# An antibody at the exposed tryptophan of an acyl carrier protein

A tryptophan projected from a short helix of this Streptomyces acyl carrier protein, with an aspartate beside it and a patch of proline and leucine nearby. The binder was an antibody Fv modelled against that surface. All structures and binding effects here, however plausible, were computed and not measured.

Target: MSVPATDRPTSTERTEHSVESLSSWLADRIALYLQRSPSEIVSTVPLAEYGLDSVAALSLCGDIEEDFDLVLEPTVAWDYPTVDALAGHLVEELRDVQSEAR

Starting design: VH: EVQLLESGGGLVQPGGSLRLSCAASGFKSSNHRMNWVRQAPGKGLEWVSSISEHGDNTYYADSLKGRFTISRDNSKNTLYLQMNSLRAEDTAVYYCARLTQSPGSIWGQGTLVTVSS VL: QSVLTQPPSASGTPGQRVTISCTGTSSNIELLLEVSWYQQLPGTAPKLLIYGNDKRPSGVPNRFSGSKSGTSASLAISGLRSEDFADYYCGTLDLSSRSYVFGGGTRLEIK

The two are predicted to dock like this:
Amino acid sequence: MSVPATDRPTSTERTEHSVESLSSWLADRIALYLQRSPSEIVSTVPLAEYGLDSVAALSLCGDIEEDFDLVLEPTVAWDYPTVDALAGHLVEELRDVQSEAR
Amino acid sequence: EVQLLESGGGLVQPGGSLRLSCAASGFKSSNHRMNWVRQAPGKGLEWVSSISEHGDNTYYADSLKGRFTISRDNSKNTLYLQMNSLRAEDTAVYYCARLTQSPGSIWGQGTLVTVSS
Amino acid sequence: QSVLTQPPSASGTPGQRVTISCTGTSSNIELLLEVSWYQQLPGTAPKLLIYGNDKRPSGVPNRFSGSKSGTSASLAISGLRSEDFADYYCGTLDLSSRSYVFGGGTRLEIK
């Protein structure tokens, strides 16, 4: 019992991604930038309605690139302006990277 | 080799319409946001429109007032610009371009649109 | 309607160094993400000269360099040559208008 549990997700699986897992990750990260609870982020509401500014949008894109080893244009925030839309796009990007690696 | 080739320019009267095409070769254009940029004679570059990778999202310069429509057919690796209600100030060379922040921005050679009586 | 301001002209003599500036016109849209520079030789299409603020694509000589500080970007051309006579444009995304924007262009003359 002396070894503390990790603060990270309870598994190390995360080379496979779903819309649900990416939506959760996105909500957590967006809530951090907005200084809100993740439960306040409704996945179908445009992020601009929460007041996500350009600095936060750039930071989010950078976090996605780092955590998922992707290359993203910052325009994805315009094209996919909700958590659901962005998560769906990211699932497709991650599947494309896996296909090219083969 | 990576290329963009515009076509469809020409002489048209005010109020008329033209449809420009841009054929991409040497890369899969569906992986990229694509743009139209124009340049009036003796003037600078003016961004006209962009379209997302899958065509779901389109963006336009405010000056166009809804007269132009960008579209793409990814099965043909081709970008389009439908121009309606043309005016003399639309006279320009029209370029298609991949304008990314990553390496590989490329431009076509341009197609001339002249709007004159 | 350029939100990026460039001097309309610049000049230099062969061998000199010249700098072309590109400055945003509004601080709330001047998060210049990454600035590109384009060279347009007379009668030709623009071509990419600098991307990512300071990176050169293959084939662009190292006498072309870019930099960015705050809301301003700069293109420097050292060792000027007669073939550098061209128009030079900066460009970047404008997040507030969800568009791509170009500077007004700088005509560089070699005297």

H: and L: mark the antibody's heavy and light chains, each numbered sequentially; residues without a prefix belong to the target. Initially, H:Arg33 formed a salt bridge with Asp79, while H:Tyr59, L:Leu93, L:Leu95 and L:Arg98 surrounded Trp78. Each variant was built on the incumbent, the best design so far, and compared with it.

## The heavy chain beside Asp79

The first variant combined H:tyrosine 59 to leucine with L:serine 99 to tyrosine. The old tyrosine lay against Trp78 and hydrogen-bonded to Asp79; the serine grazed Trp78. Predicted binding was preserved, and the incumbent stayed. Neither replacement held a steady contact, but new hydrogen bonds from H:Thr100 to Glu73 and H:Gln101 to the Val71 backbone may have compensated.

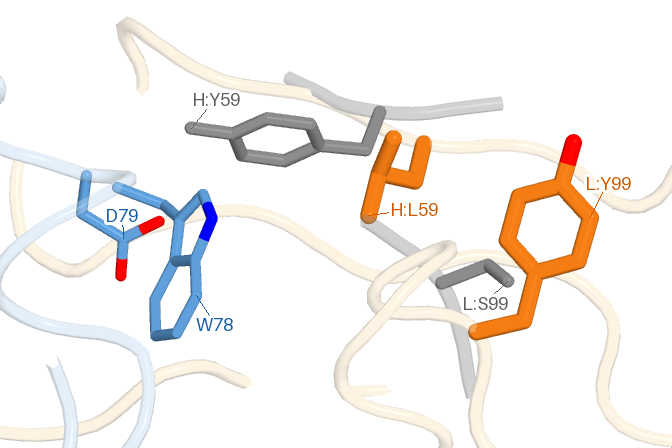
H:tyrosine 59 to leucine and L:serine 99 to tyrosine near Trp78 and Asp79, with old side chains gray, new ones orange and target residues blue. Only one of the repeated predictions is pictured each time, with dashes for its possible hydrogen bonds; the discussion ignores those that don't recur across predictions.

H:serine 52 to glycine and H:threonine 100 to glycine removed side chains that brushed Asp79 and Glu73, respectively. The pair was likely neutral for binding and was not kept. Hydrogen bonds to Thr75 and Asp79 disappeared while others formed to Tyr80 and the Trp78 backbone, apparently an even trade.

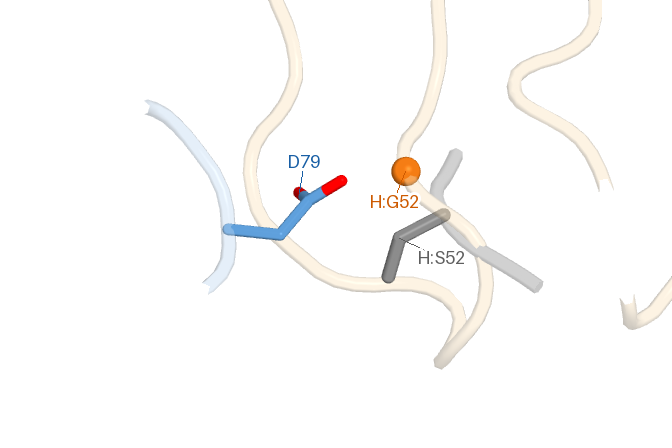
H:serine 52 to glycine beside Asp79.

H:histidine 54 to asparagine came with L:glutamate 34 to isoleucine. The histidine skimmed Tyr80 and Glu92; the glutamate had no lasting partner. Together they favorably shifted predicted binding and became the incumbent. In an altered pose, H:Asn54 still skimmed Tyr80, L:Ile34 met Leu58, and L:Leu95 gained a backbone hydrogen bond to Trp78. Replacing an acid with hydrocarbon beside a leucine plausibly helped, though neither swap was tested alone.

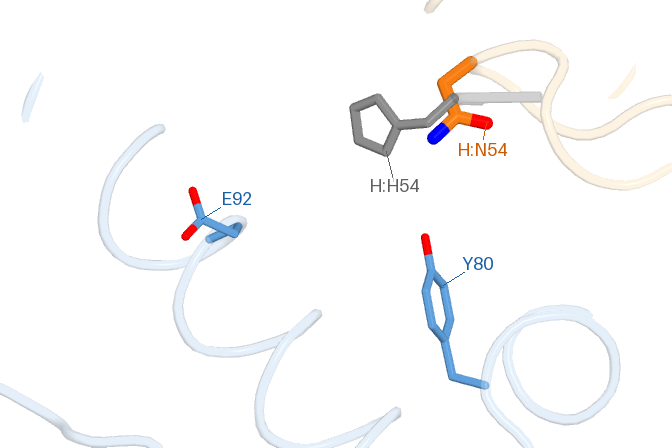
H:histidine 54 to asparagine near Tyr80 and Glu92.

H:tyrosine 59 to lysine and L:arginine 98 to lysine changed two residues resting on Trp78, the tyrosine also hydrogen-bonding to its backbone and to Asp79. Predicted binding was severely impaired, and no reliable pose emerged. Lysine could attract an aspartate, but probably could not replace the ring's broad packing surface.

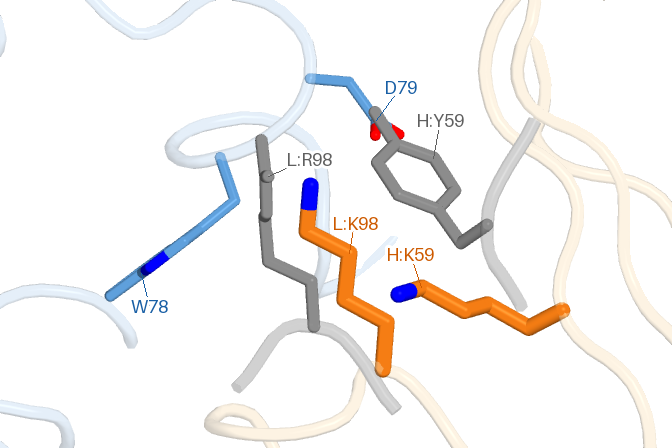
H:tyrosine 59 to lysine and L:arginine 98 to lysine near Trp78 and Asp79.

## The patch around Leu58

H:tyrosine 59 to leucine returned, with L:leucine 33 to arginine. The tyrosine held Trp78 and Asp79, and the light-chain leucine covered Ser54 and Leu58. The combination was likely detrimental. The pose moved, leaving H:Leu59 barely reaching Thr75 and L:Arg33 brushing Gly62 and Glu65. A charged group may have suited the nonpolar patch poorly, and the tyrosine's hydrogen bonds were also gone.

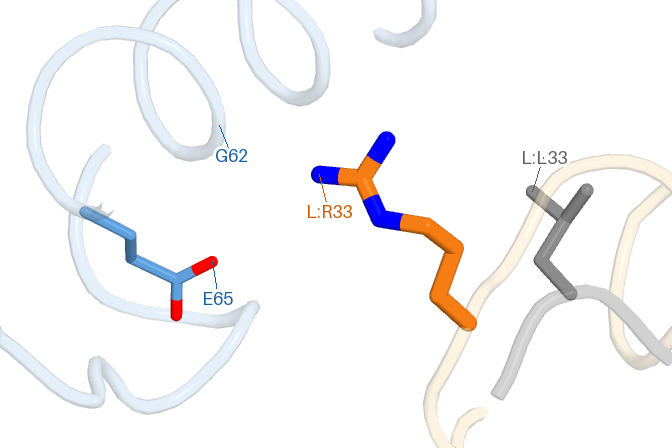
L:leucine 33 to arginine near Gly62 and Glu65, with the old binder laid onto the new pose.

L:isoleucine 34 to tyrosine and L:aspartate 94 to phenylalanine put rings where the old residues pressed on Leu58 and grazed Trp78, respectively. Predicted binding shifted unfavorably. L:Tyr34 reached both Leu58 and Pro74, while L:Phe94 remained peripheral. These contacts did not explain the loss.

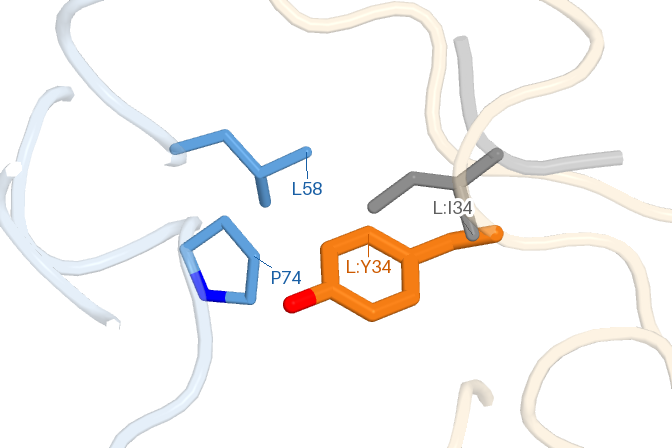
L:isoleucine 34 to tyrosine beside Leu58 and Pro74.

## The stretch from Thr75 to Tyr80

H:asparagine 57 to phenylalanine, L:serine 96 to alanine and L:arginine 98 to lysine were made together. The asparagine leaned on Asp79, the arginine on Trp78, and the serine on nothing. Predicted binding improved, and all three were carried forward. H:Phe57 spanned Asp79 and Tyr80, L:Lys98 stayed on Trp78, and L:Tyr100 joined it. Wider aromatic packing was a plausible cause. Lysine 98 was evidently tolerable, pointing to position 59 in the earlier double-lysine variant.

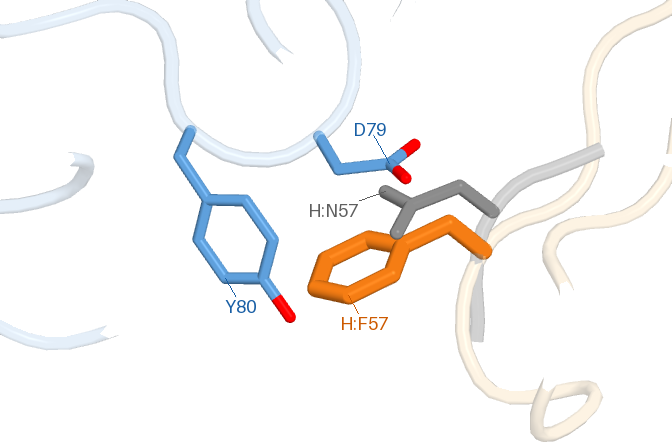
H:asparagine 57 to phenylalanine beside Asp79 and Tyr80.

H:arginine 33 to tyrosine was paired with H:tyrosine 59 to isoleucine. Both old residues touched Trp78 and Asp79, and the arginine also hydrogen-bonded to Thr75. The pair was likely very detrimental, yielding no dependable pose. Losing the salt bridge and the tyrosine's hydroxyl together presumably deprived Asp79 of its main partners.

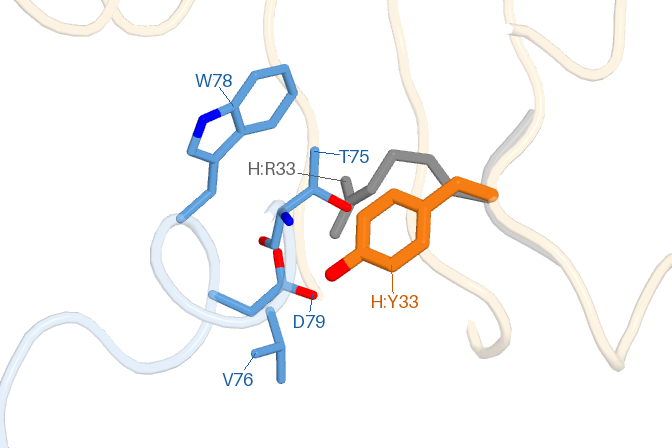
H:arginine 33 to tyrosine, laid onto the earlier pose, near Thr75, Trp78 and Asp79.

H:serine 52 to asparagine and H:phenylalanine 57 to asparagine replaced a faint contact with Asp79 and a ring lying across Asp79 and Tyr80. Modelled binding shifted unfavorably. H:Asn52 gained a hydrogen bond to Asp79, but H:Asn57 fell short of Tyr80 and L:Tyr100 left Trp78. The added bond apparently did not repay the lost packing.

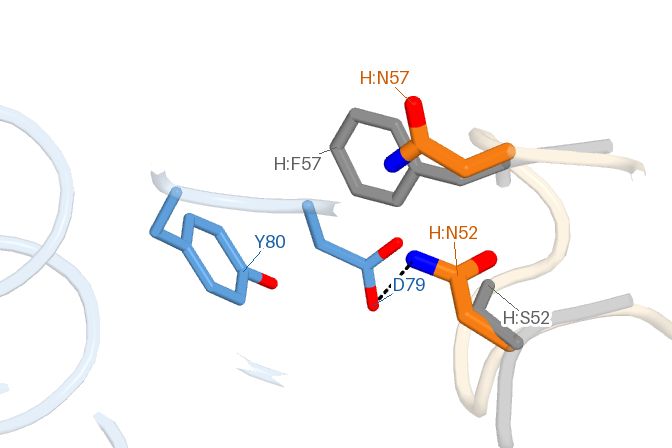
H:serine 52 and H:phenylalanine 57, each to asparagine, near Asp79 and Tyr80.

## The light-chain loops near Ser54 and Pro74

H:serine 52 to alanine, L:leucine 32 to phenylalanine and L:serine 99 to glutamate altered marginal positions: the serines grazed Asp79 and Trp78, and the leucine had no steady contact. Predicted binding was impaired. L:Phe32 reached Ser54, but L:Tyr100 again left Trp78. That loss, or extra negative charge near an acidic target, may have been responsible.

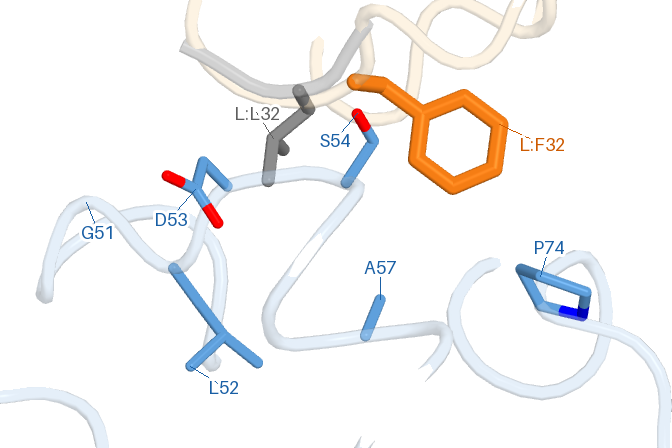
L:leucine 32 to phenylalanine near Asp53, Ser54 and Pro74.

L:leucine 33 to arginine was next joined by L:leucine 95 to valine. The former leucine now only brushed Ser54; the latter sat against Trp78. The swaps were likely strongly detrimental, and no convincing pose formed. Shorter, branched valine may have fitted the tryptophan poorly, although the arginine had already featured in a weaker variant.

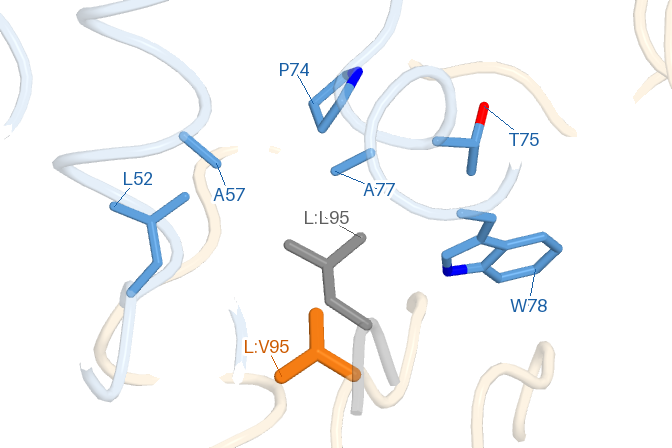
L:leucine 95 to valine, laid onto the earlier pose, near Pro74 and Trp78.

H:glutamine 101 to isoleucine accompanied L:leucine 32 to alanine and L:serine 99 to valine. The glutamine's backbone hydrogen-bonded to Glu73, the leucine lacked a partner, and the serine skimmed Trp78. Predicted binding shifted sharply for the worse, with no trustworthy pose. Such sparse original contacts offered little explanation.

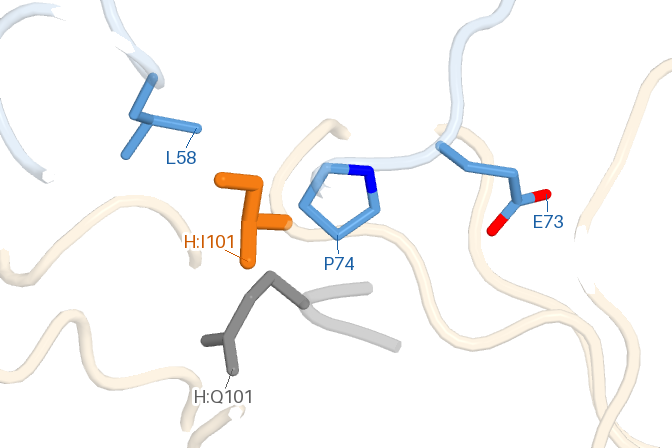
H:glutamine 101 to isoleucine near Leu58, Glu73 and Pro74.

## The acidic rim

H:histidine 32 to tyrosine and H:serine 105 to aspartate changed residues with no steady hold on the target. Predicted binding improved, making this the incumbent. H:Tyr32 just reached Glu73, and H:Asp105 touched nothing. An effect on loop shape was conceivable, but the contacts did not account for the gain.

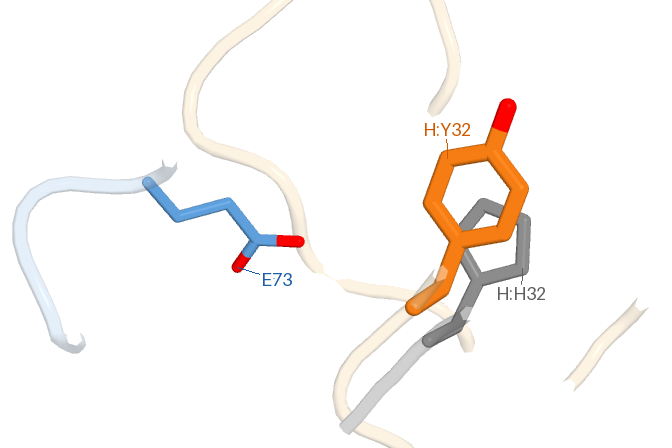
H:histidine 32 to tyrosine near Glu73.

H:serine 52 to asparagine reappeared with H:glutamate 53 to lysine. The serine grazed Asp79, and the glutamate sat close to that same like-charged residue. The pair was likely detrimental. H:Asn52 rested on Asp79 and H:Lys53 formed a salt bridge with Glu93, while H:Thr100 lost Glu73. An exposed ion pair competes with water and may have contributed little.

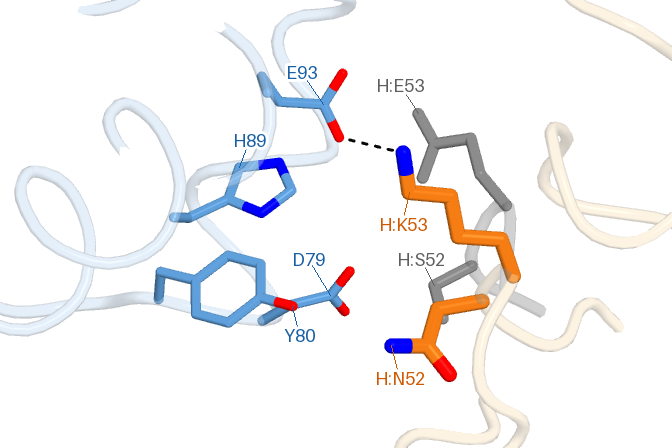
H:serine 52 to asparagine and H:glutamate 53 to lysine near Asp79 and Glu93.

H:lysine 28 to threonine, H:glutamine 101 to valine and L:leucine 31 to serine followed. Only the lysine touched the target in this incumbent, faintly, at Glu100. The swaps left predicted binding where it was and were not adopted. H:Val101 met Pro74 and made a backbone hydrogen bond to Glu73, suggesting that branching there was not by itself the isoleucine variant's problem.

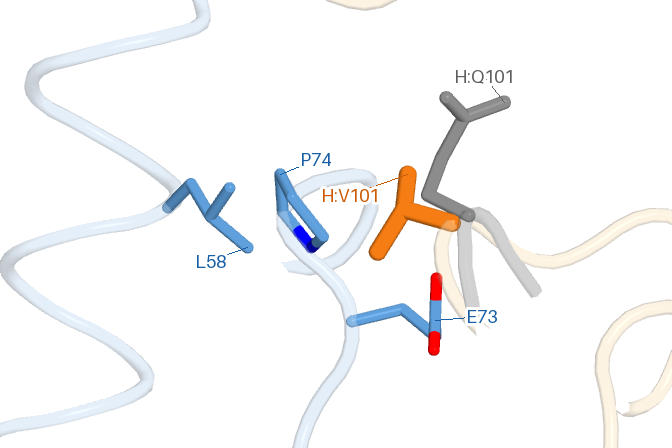
H:glutamine 101 to valine near Leu58, Glu73 and Pro74.

H:glutamate 53 to lysine was then combined with H:serine 102 to isoleucine. The glutamate neighbored Asp79; the serine had no steady partner. Predicted binding was greatly impaired. The Glu93 salt bridge formed again and H:Ile102 brushed Leu58, but H:Tyr59 lost its bond to the Asp79 backbone. The charge reversal may have disturbed its loop, though it was never tested alone.

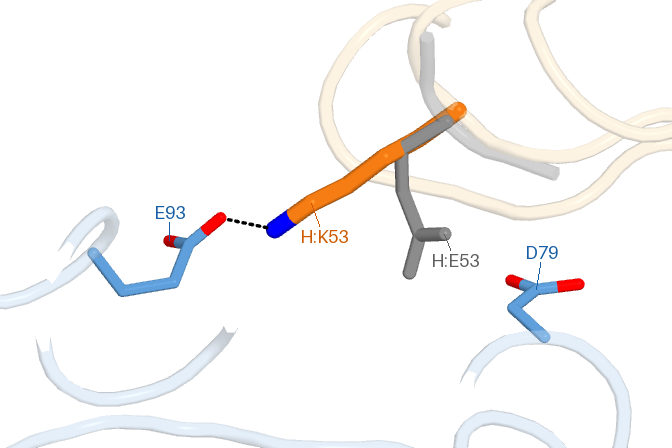
H:glutamate 53 to lysine near Asp79 and Glu93.

## The cradle of Trp78

H:serine 50 to lysine and L:leucine 95 to phenylalanine enlarged two neighbors of Trp78. The serine barely reached it, whereas the leucine supplied packing and a backbone hydrogen bond. The pair was likely highly detrimental, giving no credible pose. Either larger side chain could have crowded the tryptophan.

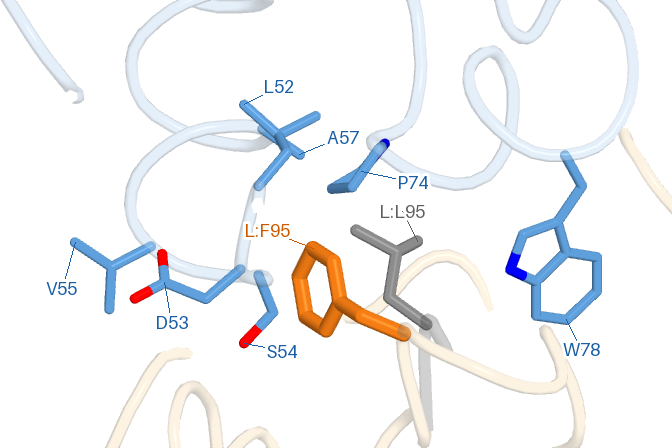
L:leucine 95 to phenylalanine, laid onto the earlier pose, near Ser54, Pro74 and Trp78.

H:lysine 28 to tyrosine and L:tyrosine 100 to methionine replaced a slight contact with Glu100 and a ring set against Trp78. Computed binding shifted unfavorably. H:Tyr28 found no partner, L:Met100 only grazed Trp78, and L:Ile34 lost Ser54 and Val55. Despite new contacts from L:Leu95, flexible methionine seemed a poor substitute for the ring.

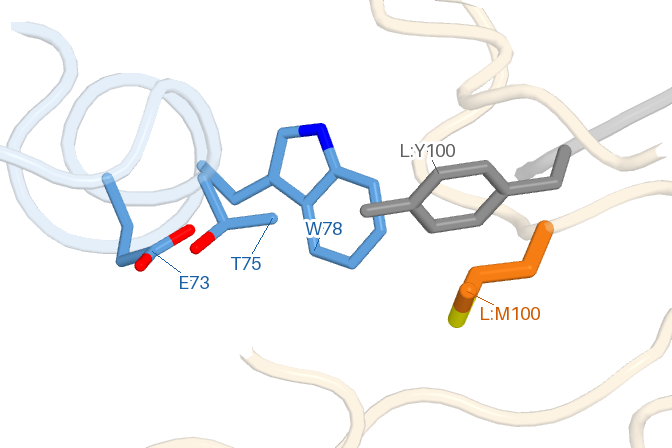
H:lysine 28 to tyrosine's companion swap, L:tyrosine 100 to methionine, near Thr75 and Trp78.

## The assembled interface

The best design carried H:Tyr32, H:Asn54, H:Phe57, H:Asp105, L:Ile34, L:Ala96 and L:Lys98. It was predicted to bind far better than the start, although its modelled interface was only moderately certain.

Final design: VH: EVQLLESGGGLVQPGGSLRLSCAASGFKSSNYRMNWVRQAPGKGLEWVSSISENGDFTYYADSLKGRFTISRDNSKNTLYLQMNSLRAEDTAVYYCARLTQSPGDIWGQGTLVTVSS VL: QSVLTQPPSASGTPGQRVTISCTGTSSNIELLLIVSWYQQLPGTAPKLLIYGNDKRPSGVPNRFSGSKSGTSASLAISGLRSEDFADYYCGTLDLASKSYVFGGGTRLEIK

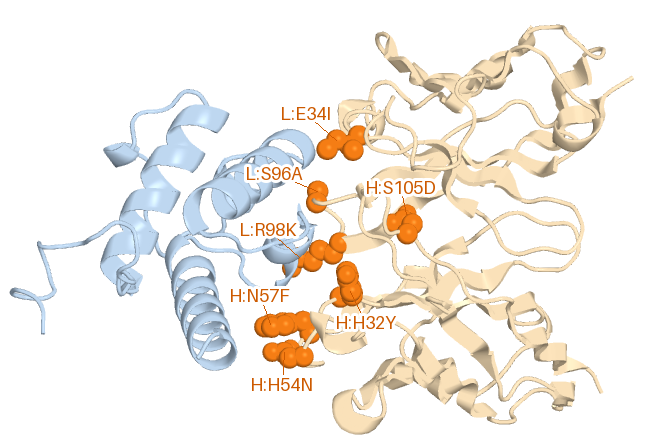
The final complex, with the target pale blue, the binder pale orange and side chains that differ from the start as orange spheres.

The predictions favored enclosing Trp78 with leucines at L:93 and L:95, tyrosines at H:59 and L:100, and a long basic side chain at L:98. Asp79 was best served by the salt bridge from H:Arg33, which also bonded to Thr75, and by the hydroxyl of H:Tyr59, a residue dispensable only in the starting design. An aromatic ring at H:57 extended the interface to Tyr80, while aliphatic residues at L:33 and L:34 covered the surface from Asp53 to Leu58.

Since swaps always came in groups, the cautions apply to combinations. The predictions disfavored variants with arginine at L:33, a smaller or larger residue at L:95, asparagine at H:52, or lysine at H:50 or H:53. New polar bonds at the rim were generally not worth loosening the hold on Trp78 and Asp79.